Side-chain changes in a minibinder against a MobA-like NTP transferase domain

The target is a MobA-like NTP transferase domain-containing protein from Erysipelotrichales.

Target sequence: MKIHMIYLAAGNSRRFGSNKLLYSFRGLPLYQYGLKQLRELLEKNENYTLDVVTQYDEIIEYIKELSCPRLYSIKSEKSHLGLSYSIQAGIQKYSNDKDCYFLFLVADQPYIQSSTMNGMINLIINNHALLGTVKYQQQVGNPTMFHCQLYNELMKLKGDEGGRKIIDKYSSVCLKVPVMDRKELYDYDYLQDIKNNEV

Starting binder, 78 residues: KKLSIDEVVKLIAKRFKDWIKKQIKKGILSPKELLYKYLQKAQVVYRKYGYNGIKDKDELQDRVYDIFKEELERFERQ

In silico complex, binder last:
């Protein structure tokens, strides 16, 4: 099964007012943590692609320097207008692909692990689920996965809408995959709010 | 015959609880690897009764996960 992994590395932090993805977090730029985990999946699976959607030239140049097969950057000029633009920029080139899944991960989750995403992928594919998400207790989060038949639903998203809108619409058929460690779902803003979460 | 969520959970516990205990004791798979293997096995069972990703409720998924979590916690406390 082909999986087009879309790494959403274009958002500004509303709380921090700047390009937090480029800030150092535990010795590396924040965006590199989730990227490393997706690269592990990419290297182990010849049927996967990874597209990094970003407005930041620093990230685009880093991706080019890696020279990794099936790893691409997509410069998104409209990502500042809302999450929907980043999603759509990432999947637009796959409009004619009729046998794949899209996997979305936001670039501000430094503790997400490839082992969790691999488990989620296998459960979704083997059960032919229309869509899926991860969850901890009652809270859903990222990554999310969508069968390509949802391409037009994804392309209809507007403004700050994201995959969560589609997850909510199709909740009764959404495969919700448990995560053992809740820290995998924490984004950077949450980690700063709790102050002492160093892991 | 159509089974209730409670009946399906009991069936999964009866079928897989001892298997989970044995796999944890062997230590060949990490707890995370074992969890997702168990969840795949459980989905095969409850899919037979119409409880797959289309008809699953959060309750069924949570109770199936809790079977694994309880066995892992028991092992870690010994």
């Amino acid at each position: 099964m082909k999986i087009h992994m879309i790494y959403l590395a274009a958002g500004n932090s509303r709380r921090f007012g700047s390009n937090k993805l480029l800030y150092s977090f535990r010795g590396l730029p924040l965006y590199q943590y989730g990227l490393k985990q997706l690269r592990e999946l990419l290297e182990k699976n010849e049927n996967y692609t990874l597209d990094v959607v970003t407005q930041y030239d620093e990230i685009i140049e880093y991706i080019k320097e890696l020279s990794c097969p099936r790893l691409y950057s997509i410069k998104s000029e409209k990502s500042h207008l809302g999450l929907s633009y980043s999603i759509q920029a990432g999947i637009q080139k796959y409009s004619n692909d009729k046998d794949c899944y899209f996997l979305f991960l936001v670039a501000d989750q430094p503790y997400i692990q490839s082992s969790t995403m691999n488990g989620m992928i296998n459960l979704i594919i083997n059960n032919h689920a229309l869509l899926g998400t991860v969850k901890y207790q009652q809270q859903v989060g990222n990554p999310t996965m969508f069968h390509c038949q949802l391409y037009n639903e994804l392309m209809k998203l507007k403004g700050d809408e994201g995959g969560r809108k589609i997850i909510d619409k199709y909740s009764s058929v959404c495969l919700k995959v448990p995560v053992m460690d809740r820290k995998e779902l924490y984004d950077y803003d949450y980690l700063q709010d709790i102050k002492n979460n160093e892991v | 015959k159509k089974l209730s969520i409670d009946e399906v959970v009991k069936l999964i516990a009866k079928r897989f609880k001892d298997w989970i205990k044995k796999q944890i004791k062997k230590g060949i798979l990490s707890p995370k690897e074992l969890l997702y293997k168990y969840l795949q096995k459980a989905q095969v069972v409850y899919r037979k009764y119409g409880y797959n990703g289309i008809k699953d409720k959060d309750e069924l998924q949570d109770r199936v996960y809790d079977i694994f979590k309880e066995e892992l916690e028991r092992f870690e406390r010994q």

All structures and binding outcomes below are computed predictions, not measurements.

(1) The first design is Y36→K + G53→S. Binder Y36, in helix 2, rests against target G119, L123 and V177 and hydrogen-bonds to the P178 backbone; G53, in a loop, has no lasting contact. Predicted binding is severely impaired, and no reliable pose emerges. Replacing a ring with a charged chain on this largely nonpolar patch is the likelier cause.

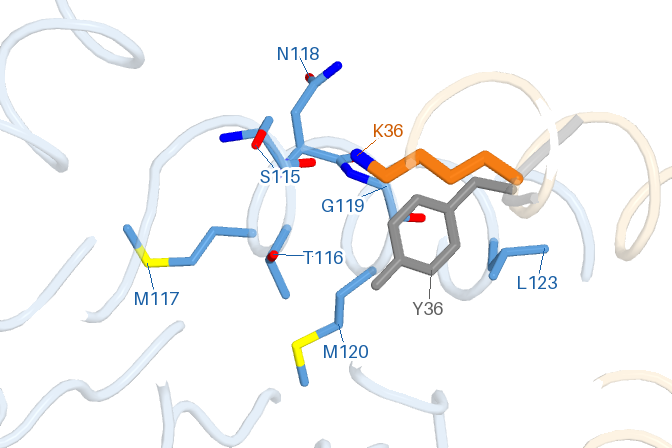
Y36→K overlaid on the earlier pose near target G119 and L123, with the old side chain gray, the new one orange and target residues blue. The close-ups each come from a single predicted structure, whose polar contacts are dashed; some don't hold up in repeat predictions, and the text doesn't count them.

(2) In K55→R + Y65→H, both in binder helix 3, K55 has no regular partner and Y65 lies against target P178. It would seem that the changes leave predicted affinity much lower. R55 also finds no partner, and H65 only grazes target P178, V179 and M180. The smaller, more polar ring probably covers them poorly.

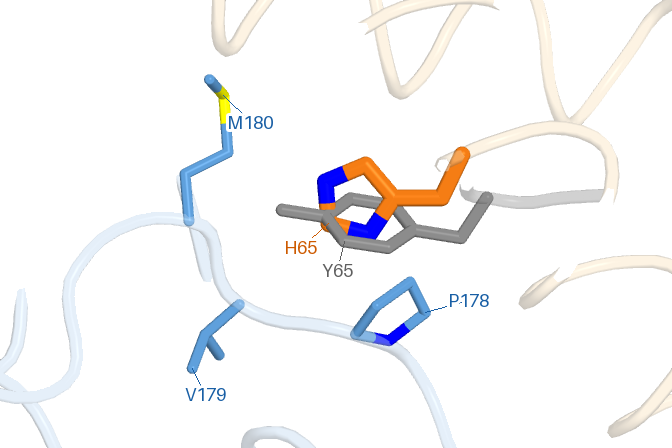
Y65→H beside target P178, V179 and M180.

(3) Y36→G + L39→M alters the binder's tyrosine on the G119 patch and a leucine touching target L123 and P178. The modelled complex appears far less stable than the starting one and has no dependable pose. Glycine removes the side chain and tends to weaken helices, either of which could contribute.

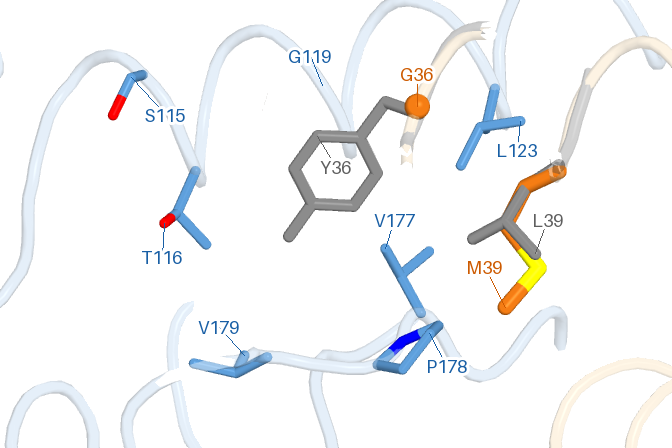
Y36→G + L39→M overlaid on the earlier pose near target G119, L123 and P178.

(4) Q43→A + D58→N replaces the binder's hydrogen-bond partner for target N127 and its salt-bridge partner for K176. Together the changes appear to favor predicted binding, and both are carried forward. A43 hardly reaches N127, which binder K57 now engages. N58 lies against target L175 and hydrogen-bonds to the C174 and K176 backbone. An amide both donates and accepts hydrogen bonds, which may suit this strand better than a carboxylate.

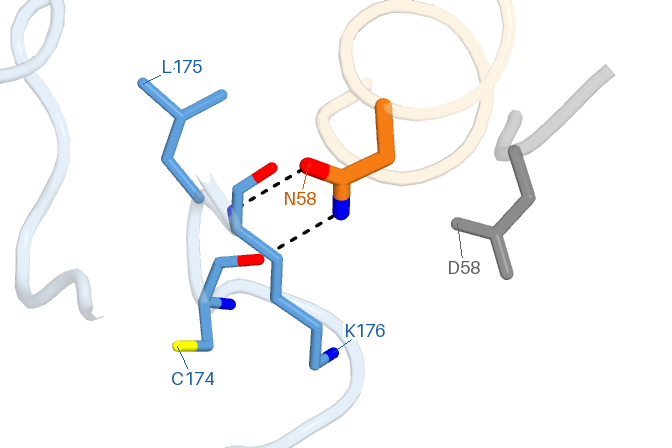
D58→N at target C174, L175 and K176, with the old binder overlaid on the new pose.

(5) Next comes K32→P + L35→Y + Q61→F. Binder K32 hydrogen-bonds to target S115 and T116 and pairs with E184, L35 touches M180, and Q61 meets L175, P178 and the K176 backbone. Predicted binding is roughly preserved, and design 4 remains the best design so far. P32 trades the polar contacts for M180, Y35 takes over the P178 backbone bond as Y36 turns to target T116, and F61 covers L175 and P178. Gains and losses may cancel.

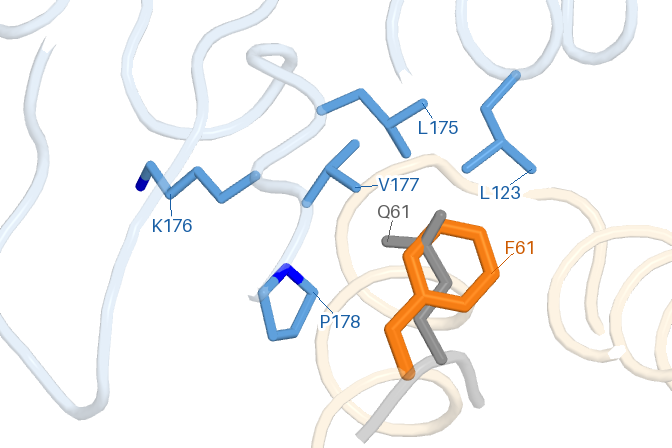
Q61→F near target L123, L175 and P178.

(6) Y36→V + K57→N + N58→T changes the binder's tyrosine and its links to target N127 and the C174–K176 backbone. It would seem that predicted affinity falls sharply, and the pose is uncertain. Both contacting helices change at once, so the cause cannot be assigned.

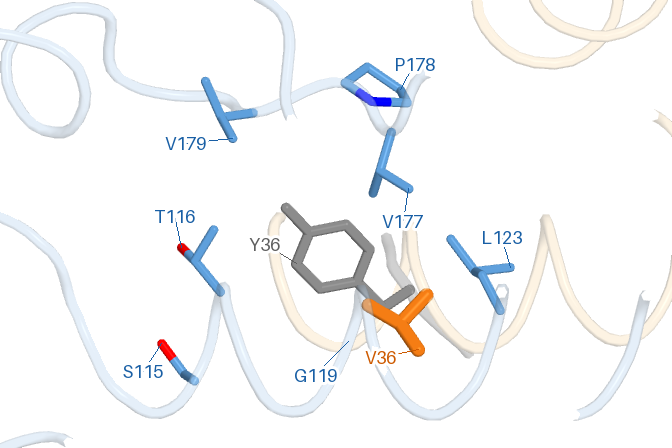
Y36→V near target G119, L123 and V177.

(7) K32→P + L35→Y again replaces the binder residues meeting target S115, T116, E184 and M180, this time retaining Q61. The modelled complex appears less stable than the best design so far. Y35 again bonds to the P178 backbone, while P32 only skims S115 and M180, so losing the lysine's polar contacts may be costly. Design 5 differs only by F61, suggesting that phenylalanine offsets the loss.

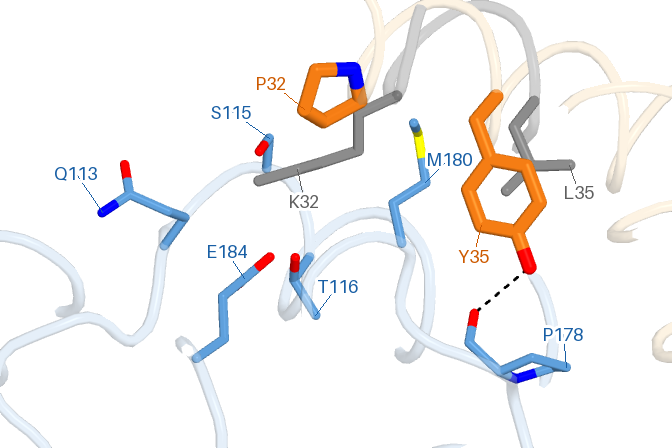
K32→P + L35→Y near target S115, P178, M180 and E184.

(8) P31→S + L72→K alters binder residues that each only brush target M180. Taken together, they appear to disfavor predicted binding strongly, leaving no credible pose. Such marginal contacts do not explain this; the binder's own fold may be disturbed.

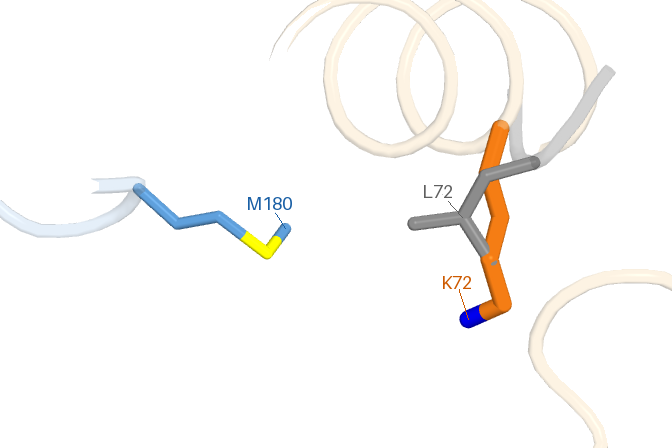
L72→K overlaid on the earlier pose beside target M180.

(9) In L35→E + Y36→V, the binder's leucine lies against target M180, and its tyrosine spans T116, G119, L123 and V177. Predicted binding is greatly impaired, with no settled pose. A carboxylate likely suits methionine poorly, and valine can reproduce neither the tyrosine's reach nor its hydrogen bond.

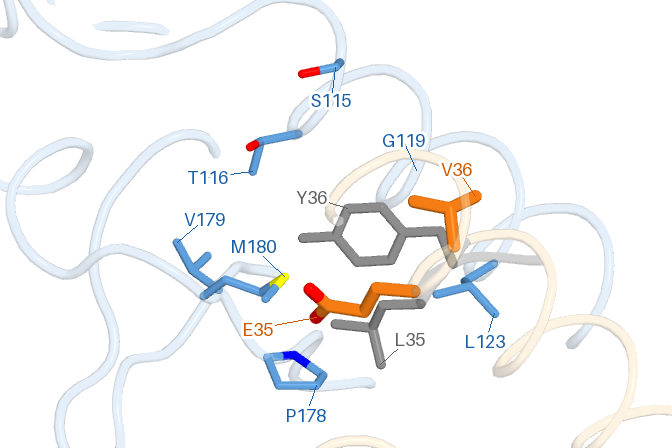
L35→E + Y36→V overlaid on the earlier pose near target G119, P178 and M180.

(10) Y36→I + I54→F + Q61→V changes the binder's tyrosine, an isoleucine against target V173, C174 and L175, and the glutamine beside L175 and P178. It would seem that predicted affinity ends up far lower. I36 retains only target G119, F54 meets A129 and V173, and V61 retains only P178. Coverage shrinks at all three sites, leaving L175 without two of its partners, which plausibly explains the decline.

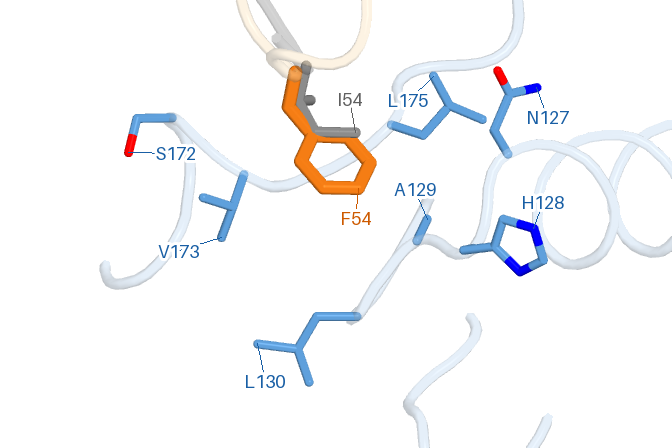
I54→F near target A129, V173 and L175.

(11) L39→M + I54→L + Y65→I concerns binder residues touching, respectively, target L123 and P178, V173–L175, and M180. The modelled complex appears much less stable than the best design so far. M39 keeps its partners, but L54 shifts from L175 toward S172, and I65 scarcely reaches P178 and M180. Side-chain shape seems to matter beyond hydrophobicity alone.

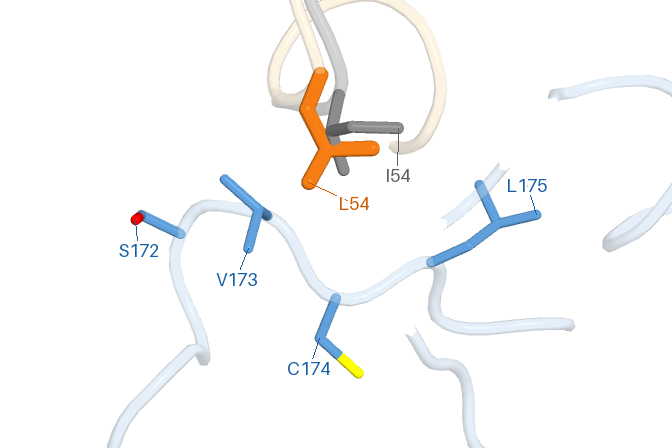
I54→L beside target S172–L175.

(12) K32→L + Y36→T replaces the binder's links to target S115, T116 and E184 and to the G119 patch. The pair appears to disfavor predicted binding heavily, and the binder cannot be placed reliably. Leucine offers no salt bridge, and threonine is probably too short to stand in for the ring.

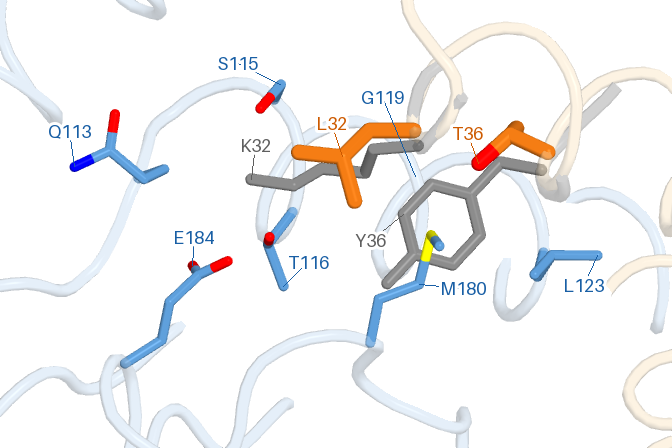
K32→L + Y36→T overlaid on the earlier pose near target S115, G119 and E184.

(13) Y36→F + L39→I removes the binder hydroxyl near the target's P178 backbone and reshapes the leucine against L123 and P178. Predicted binding is drastically impaired. F36 still covers target T116, G119 and L123 but loses V177 and the hydrogen bond, while I39 keeps both partners. The hydroxyl may be important, although isoleucine's branching could also disturb the helix.

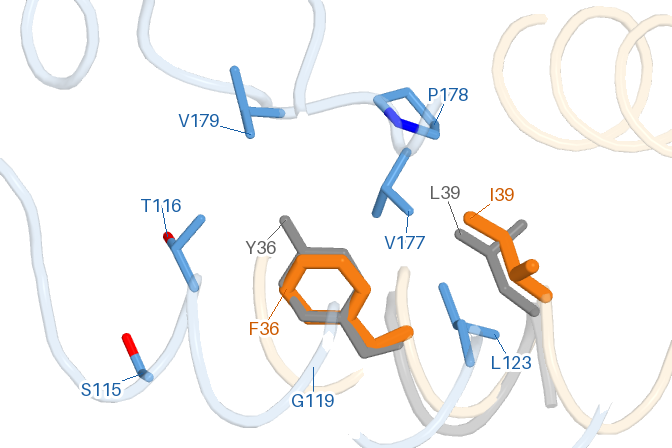
Y36→F + L39→I near target G119, L123 and P178.

(14) In L34→V + K55→E + Q61→F, binder L34 has no lasting contact, K55 grazes target S172, and Q61 meets L175, P178 and the K176 backbone. It would seem that the changes leave predicted affinity higher, and all three are carried forward. V34 stays out of contact, E55 settles against S172, and F61 spans target L123, L175 and P178. A ring bridging these nonpolar residues plausibly outweighs the lost hydrogen bond, consistent with designs 5 and 7, though the other changes may contribute.

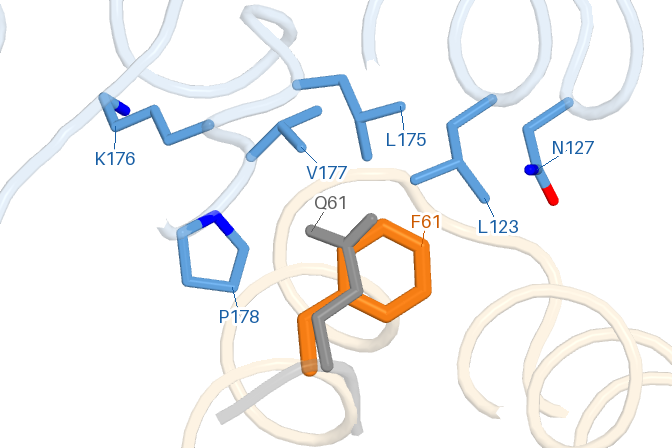
Q61→F among target L123, L175 and P178.

(15) A43→L + N58→R replaces the binder alanine just reaching target N127 and the asparagine bonded to the C174 and K176 backbone. The modelled complex appears far less stable than the best design so far. L43 gains contact with N127, but R58 gives up the backbone bonds and brings positive charge close to target K176, where repulsion is likely.

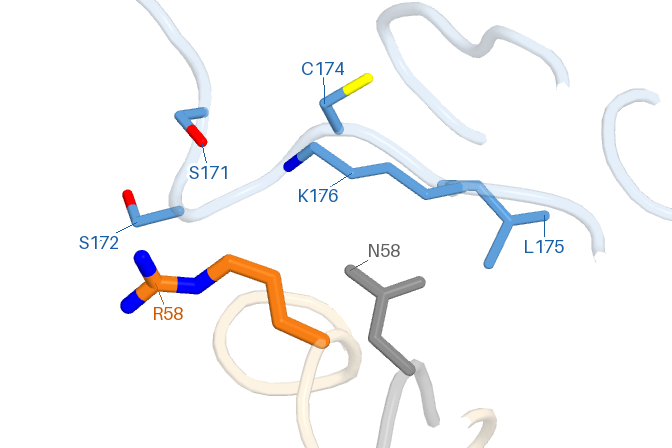
N58→R beside target C174, L175 and K176.

The best design overall is design 14, carrying L34→V + Q43→A + K55→E + D58→N + Q61→F. It is predicted to bind far better than the starting binder, with a confidently modelled interface.

Final binder: KKLSIDEVVKLIAKRFKDWIKKQIKKGILSPKEVLYKYLQKAAVVYRKYGYNGIEDKNELFDRVYDIFKEELERFERQ

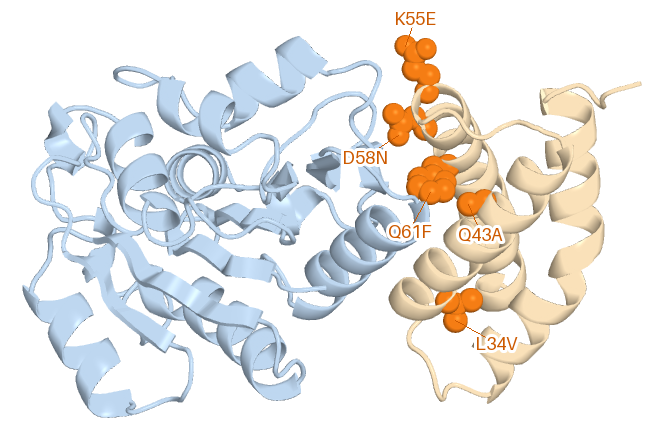
The final complex, with the target pale blue, the binder pale orange and side chains that differ from the start as orange spheres.

Against this target, the predictions favor close nonpolar coverage of L123, L175, P178 and M180, supplied by binder L35, L39, I54, F61 and Y65. They favor tyrosine at binder position 36, lying against target G119 and V177 and bonding to the P178 backbone. Every design replacing it fares far worse, although none changes it alone. Around this core, the favored polar residues are binder K32 for target Q113, S115, T116 and E184; N58 for the C174 and K176 backbone; Q40 and K57 for N127; and D62 for K135.

The predictions argue against charge on the nonpolar patches, positive charge facing target K176, and smaller side chains at binder positions 36 and 65. Even conservative hydrophobic exchanges at 39 and 54 warrant caution, though the evidence for each comes from combined changes.